The target is a bacterial protein of the death-on-curing family.

Target sequence: MSEPFWLTRPIIVAIHDEQLAIHGGAGGLRDEGMLESALDRPRNKWSYEGAELAELAAAYAYGIARNHPFIDGNKRTSLLALYTFLGVNGVDFNVPEAEAAAIILSLAAGEVSEQSLTRWIKDNWPA

The starting design is an 89-residue minibinder with three helices: MNRKEFRERVNEDQVDDFLKILLRVLKEEGAKPIASGEVKSRGKTDDEMTLEDYEAMVRHFKKALDRILPEMIERVEEIEREKNGEGSQ

Predicted complex (target, then binder):
């Protein structure tokens, strides 16, 4: 697989800040290092594990939701990073919105592993 | 250019272009549900948002993404035309 288009810190912050502008919540980063860690992990999985787009998207979503880099909006940003990553890398990820919402809430609650999230993405892979 | 072809051509050199398109489109598309009164989650934290609120968020974001990606495709094609000496006007 060729190197994917990576979501960078400015891209993730832009998604986060716009969601807070629309819906509300406390803005800002809680921990810059936790954001960097969450964004580095997909790159490392690609480089060292040969991970593919589904695993990488799951790594973004899992990392943001679990590392809590932002004061608020980690769940929102986590889910939207998944969609953005897949989209910009040519995957038109379309699942029922209720299912996507339920998955991210369960992920944030510690009820969904990264592997389960990867499986869910693969099970909903576009034809 | 199809999605598979787009994926093979987009790279790190185009991050600034993507960011510009992203910022503009997110702001434009975010203003629409606010102006129409469709945002019911206003003032809520992540923990206060309901399942329905997350559904609406996804739906509105996908509309923005549906604008962002074609604009990025056009930008990539423009850059390649410039590299090939066809980048006049």
């Amino acid at each position: 697989m060729s190197e994917p288009f990576w979501l960078t810190r400015p891209i993730i912050v832009a998604i986060h800040d716009e969601q807070l502008a629309i819906h509300g919540g406390a803005g800002g980063l809680r921990d810059e290092g936790m954001l960097e860690s969450a964004l580095d992990r997909p790159r490392n999985k690609w480089s060292y594990e040969g991970a593919e787009l589904a695993e990488l998207a799951a790594a973004y979503a899992y990392g943001i939701a679990r590392n809590h880099p932002f004061i608020d909006g980690n769940k929102r940003t986590s889910l939207l990073a998944l969609y953005t990553f897949l989209g910009v890398n040519g995957v038109d990820f379309n699942v029922p919105e209720a299912e996507a919402a339920a998955i991210i809430l369960s992920l944030a609650a510690g009820e969904v592993s990264e592997q389960s999230l990867t499986r869910w993405i693969k099970d909903n892979w576009p034809a | 250019m199809n999605r598979k072809e787009f994926r093979e051509r987009v790279n790190e050199d185009q991050v600034d272009d993507f960011l510009k398109i992203l910022l503009r489109v997110l702001k434009e598309e975010g203003a629409k549900p606010i102006a129409s009164g469709e945002v019911k989650s206003r003032g809520k934290t992540d923990d206060e948002m309901t399942l329905e609120d997350y559904e609406a968020m996804v739906r509105h974001f996908k509309k923005a993404l549906d604008r962002i990606l074609p604009e990025m495709i056009e930008r990539v094609e423009e850059i390649e035309r410039e590299k090939n000496g066809e980048g006049s006007q």

The site on the target combines a largely hydrophobic surface, including F5, I11, I15, L80, Y83 and V88, with a more polar region around H23 and the stretch from D72 to R76. All structures and outcomes here are computed predictions, untested by experiment. Each trial modifies the best design so far, called the reference, and is compared with it.

## Trial 1: F6H

F6H, in binder helix 1, appears to leave predicted binding unaffected. The phenylalanine rests against target V88, whereas histidine finds no lasting partner, suggesting that this contact is dispensable. The reference stays.

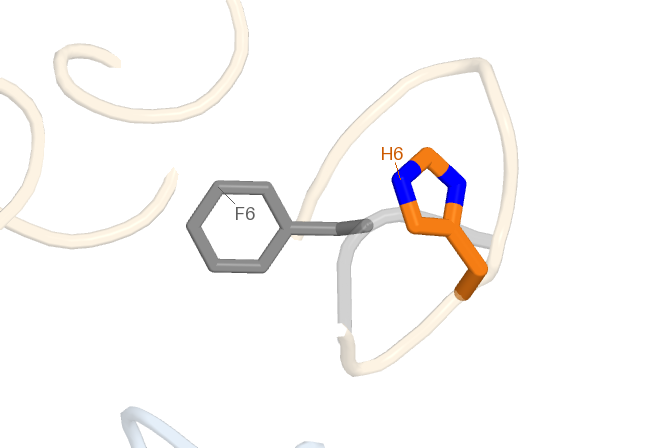
F6H is shown with the old binder overlaid on the new pose, the old side chain gray and the new orange, and no target residue (blue in other close-ups) near enough to draw. In every panel, a dashed line is a polar contact in that particular model; the text goes by what most predictions agree on, which may be fewer bonds.

## Trial 2: L22F+P33F

For L22F+P33F, both in binder helix 2, predicted affinity improves. F22 keeps the leucine's contacts with target I11 and I15 and also reaches A14 and T84. F33 lies against target I22 and H23, where proline had no stable contact. Both rings plausibly bury more surface, though their contributions cannot be separated. This variant becomes the reference.

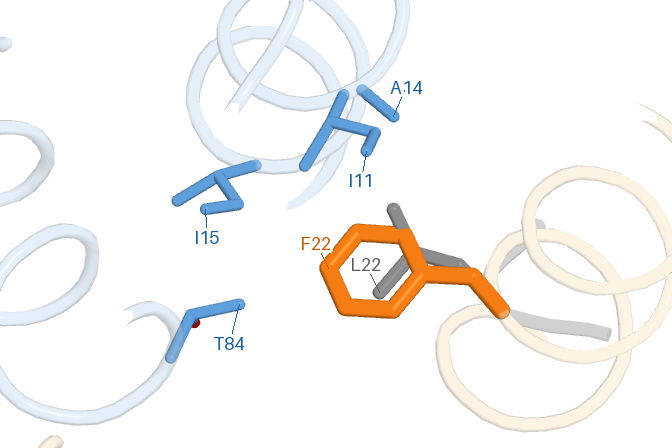
L22F is shown with target I11, A14, I15 and T84.

## Trial 3: V10I+M57D

V10I+M57D should come out behind the reference. Binder position 10 touches target F5 either way. In helix 3, M57 lies against target Q19, R76, L79 and L80, while aspartate instead hydrogen bonds to Q19 and H23. Those bonds probably cannot repay the lost hydrophobic contact and the cost of burying a charge. The pair is dropped.

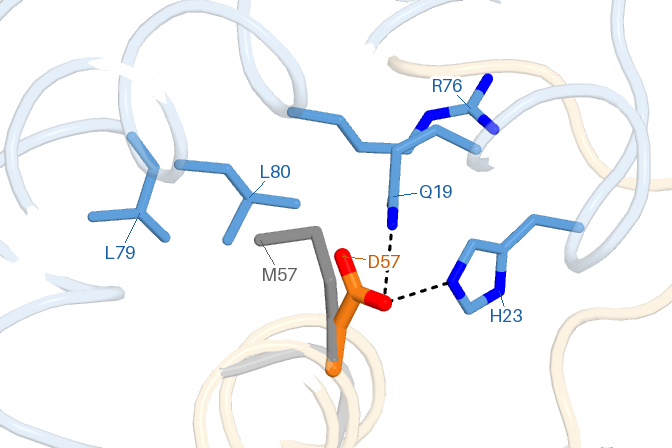
M57D is shown with target Q19, H23, R76, L79 and L80.

## Trial 4: V10I

Modeled alone, V10I appears to leave binding unchanged and is not kept. Isoleucine meets target F5 just as valine does, which points to M57D as the liability in the previous trial.

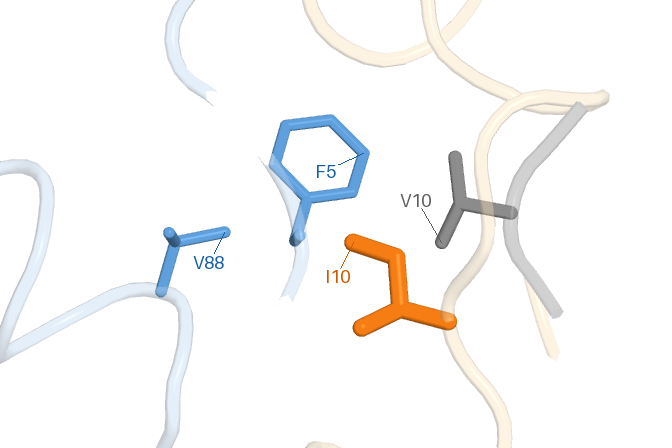
V10I is shown with target F5 and V88, the old binder overlaid on the new pose.

## Trial 5: F33W+D46N

With F33W+D46N, computed affinity holds steady, and the reference stays. Tryptophan preserves the contacts with target I22 and H23. In the binder's long loop, N46 gives up the aspartate's salt bridge to target R76 and its hydrogen bonds to the backbone of G73, N74 and K75. That network may matter less than it looks, or the tryptophan and a new bond from binder K44 to target R76 may compensate.

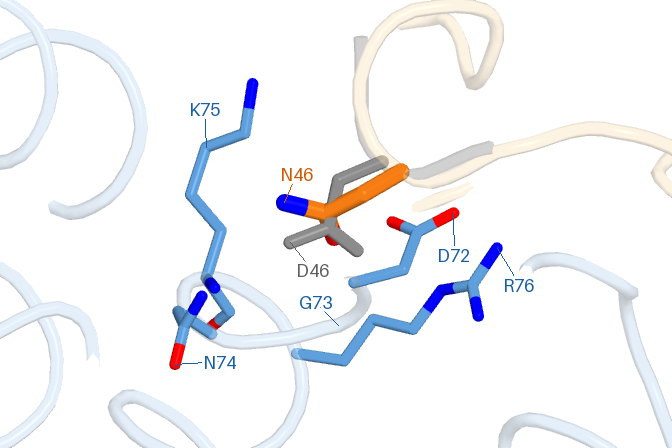
D46N is shown with target D72, G73, N74, K75 and R76.

## Trial 6: R59Y

R59Y is expected to finish level with the reference and is not kept. Either side chain leans from helix 3 onto target E97, so a positive charge seems unnecessary here.

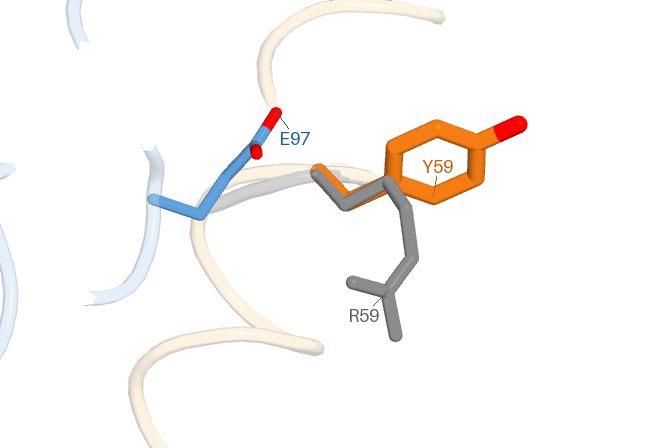
R59Y is shown with target E97.

## Trial 7: F33T+E55R

F33T+E55R appears to impair modeled binding. Threonine only grazes target I22, where phenylalanine covered I22 and H23. R55, in helix 3, keeps the glutamate's contacts with target E97 and A98. Loss of the ring is the more visible explanation, but the charge reversal could contribute. Neither is retained.

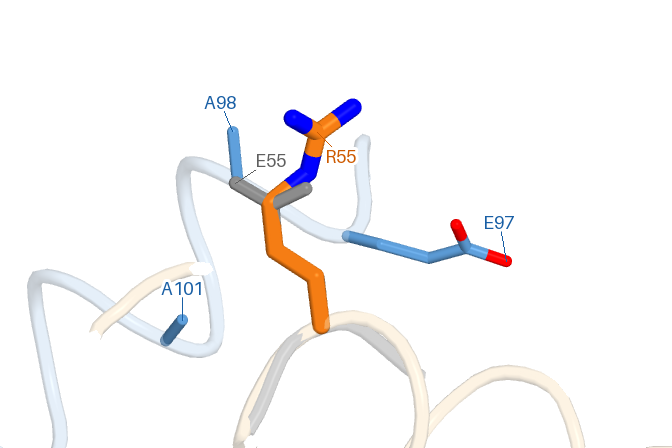
E55R is shown with target E97, A98 and A101.

## Trial 8: L26Y+L69H

For L26Y+L69H, predicted affinity declines, so the reference stands. In helix 2, Y26 trades contact with target A14 for I15, E18 and a hydrogen bond to Q19. In helix 3, L69 sits against target G87 and V88, while histidine merely brushes G87. The cost may lie in that lost nonpolar contact, in accommodating the tyrosine, or both.

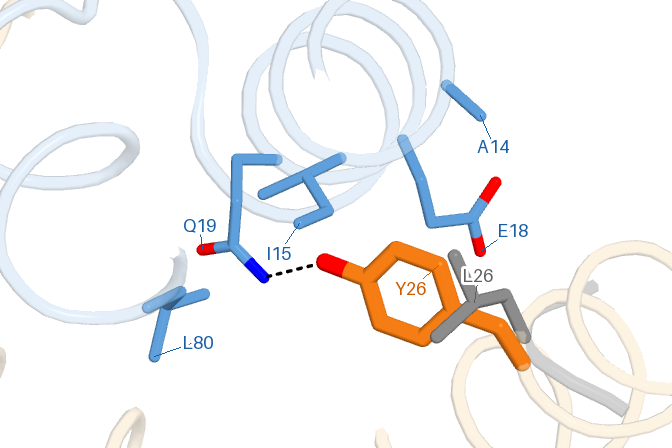
L26Y is shown with target A14, I15, E18, Q19 and L80.

## Trial 9: Q14H

Q14H should come out ahead of the reference. The glutamine, early in helix 2, has no persistent target contact, and histidine only skims target F5. Elsewhere, binder V15, F18 and F61 gain contacts with target T8, T84 and Y83, respectively, while some others lapse. The benefit may therefore come indirectly, from how the helices settle. The reference now carries Q14H alongside L22F+P33F.

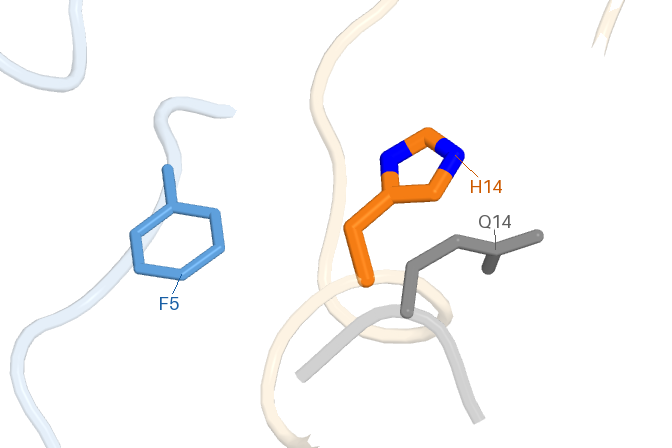
Q14H is shown with target F5.

## Trial 10: E8S+I34F

E8S+I34F appears to weaken predicted binding and is set aside. Binder position 8, in helix 1, stays clear of the target. I34, in helix 2, rests on target I22, which phenylalanine hardly reaches, and the contacts just gained by binder V15, F18 and F61 disappear. A poorly fitting ring could be responsible, as could serine's lower helix propensity.

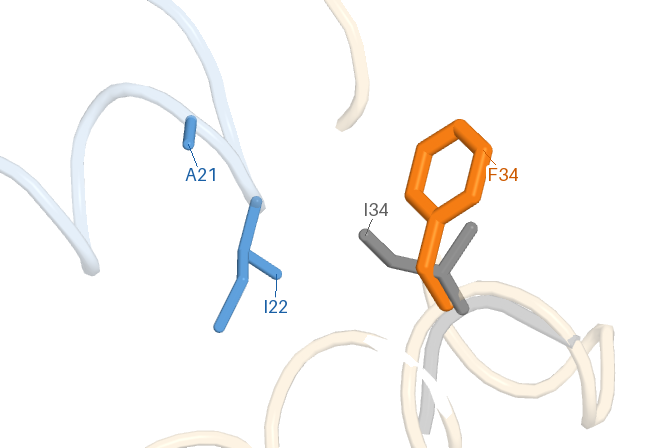
I34F is shown with target A21 and I22.

## Trial 11: M49W

For M49W, computed affinity stays about the same. Both side chains contact target H23 and R76, but with tryptophan, binder G43 and K44 in the same loop lose their backbone hydrogen bonds to H23. The extra bulk seems to bring no net benefit, and methionine stays.

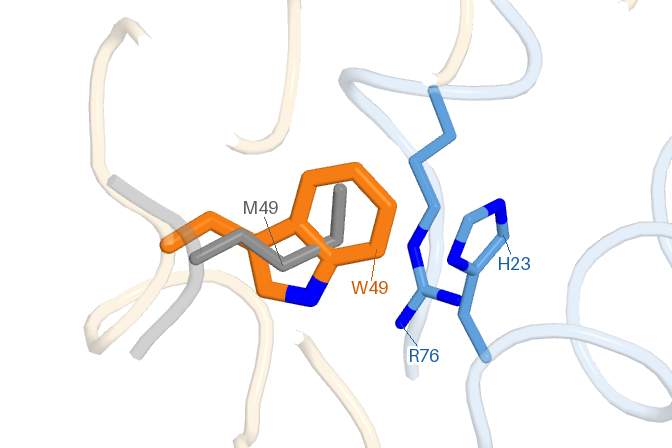
M49W is shown with target H23 and R76.

## Trial 12: G30R+V58F

G30R+V58F should rank level with the reference. R30, in helix 2, forms a salt bridge with target E18, and F58, in helix 3, extends the valine's reach to target V95 and A100. Meanwhile, binder F18 loses target T84, binder I34 loses target I22, and binder K62 switches its salt bridge from target D92 to E97. Gains and losses may cancel, and the pair is not kept.

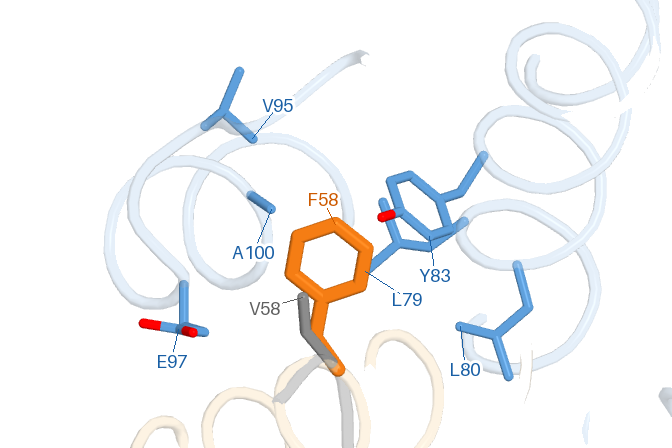
V58F is shown with target L79, L80, Y83, V95, E97 and A100.

## Trial 13: H14R+L26A

When H14R+L26A is modeled, binding appears to suffer. Arginine skims target F5 much as histidine does. Alanine loses the leucine's light contacts with target A14 and I15, and nearby binder F22 loses target I11 and T84. L26 may help seat its neighbors, although H14R could share the blame. The reference stays.

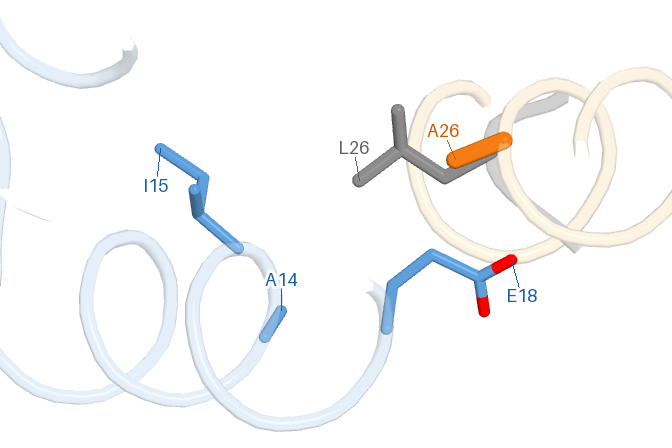
L26A is shown with target A14, I15 and E18.

## Trial 14: V10E+D47Y

For V10E+D47Y, both in binder loops, predicted affinity falls sharply. Glutamate abandons the valine's contact with target F5, and binder R3 and F6 lose contacts around target V88, G90 and D92. Tyrosine also removes the salt bridge from D47 to target K75. Weakening separate parts of the interface together may explain the size of the drop. Neither substitution is kept.

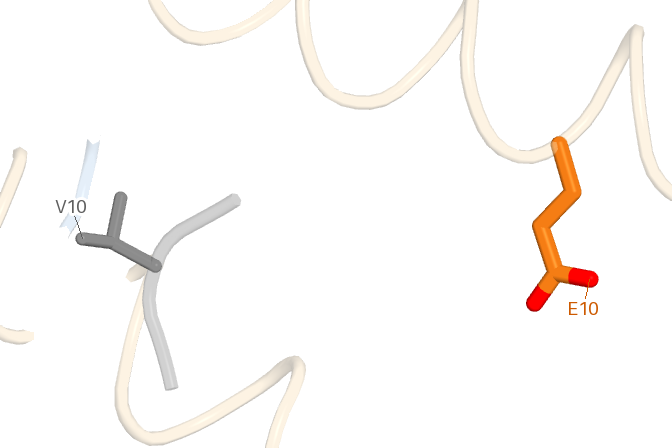
V10E is shown with the old binder overlaid on the new pose and no target residue near enough to draw.

## Trial 15: F6L

F6L is expected to match the reference, which stays. Leucine makes only glancing contact with target V88. As with F6H, the binder seems able to spare this phenylalanine.

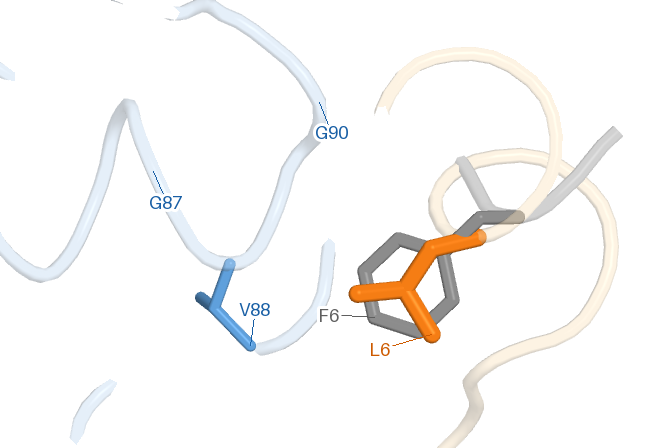
F6L is shown with target G87, V88 and G90.

## Trial 16: R59M

R59M appears to make little difference to modeled binding and is not retained. Methionine touches target E97 as arginine and tyrosine do, again suggesting a tolerant position.

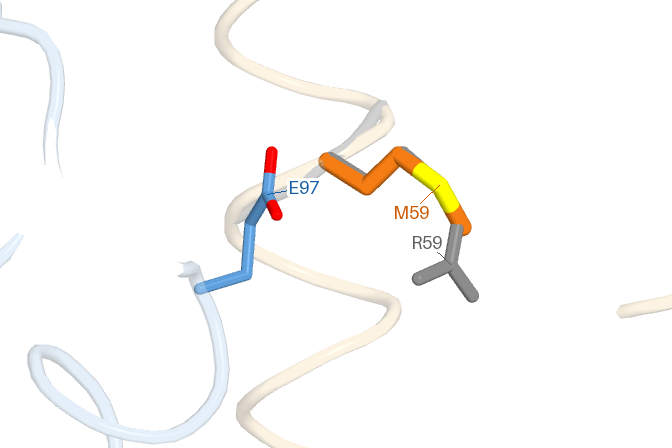
R59M is shown with target E97.

## Trial 17: M49R+F61W

With M49R+F61W, computed affinity declines. R49 hydrogen bonds to the backbone of target H23 and G24, but puts a positive charge beside target R76, where methionine lay. In helix 3, W61 keeps target L80, exchanges Y83 for I15 and hydrogen bonds to T84, which binder F18 no longer touches. Repulsion and crowding are both plausible causes, and the pair is dropped.

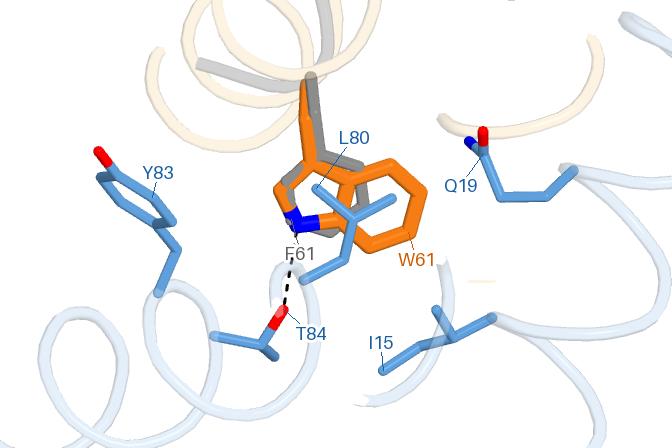
F61W is shown with target I15, Q19, L80, Y83 and T84.

## What the target wants

The best design overall carries Q14H+L22F+P33F. It ranks far above the start, with a confidently predicted interface.

Final sequence: MNRKEFRERVNEDHVDDFLKIFLRVLKEEGAKFIASGEVKSRGKTDDEMTLEDYEAMVRHFKKALDRILPEMIERVEEIEREKNGEGSQ

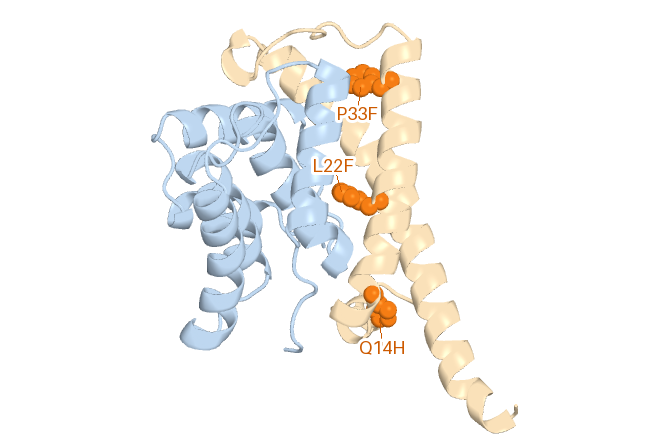
The final complex is shown with the target pale blue, the binder pale orange and the side chains of Q14H, L22F and P33F as orange spheres.

The predictions favor a broad hydrophobic face on the binder. Valine or isoleucine at position 10 meets target F5, while binder F18, L19 and F22 gather around target I11. Binder Y54, M57, V58, F61, L65 and L69 follow the target helix from K75 to V88. Aromatic rings at binder positions 22 and 33 are favored as a pair, and histidine at 14 helps despite little direct contact.

Polar contacts complete the modeled interface: the binder's long loop hydrogen bonds to target H23, binder D46 and D47 pair with target R76 and K75, and binder K62 pairs with target D92. Binder positions 6 and 59 tolerate the replacements tried, as does 46 alongside F33W.

The predictions argue most directly against aspartate at binder position 57. Paired substitutions also counsel caution about a charge at 10, a positive charge at 49, a small residue at 33, and replacing L26, D47 or L69. Extra bulk or hydrogen bonds alone are no assurance of a gain: the predictions favor side chains that extend nonpolar contact while leaving their neighbors well seated.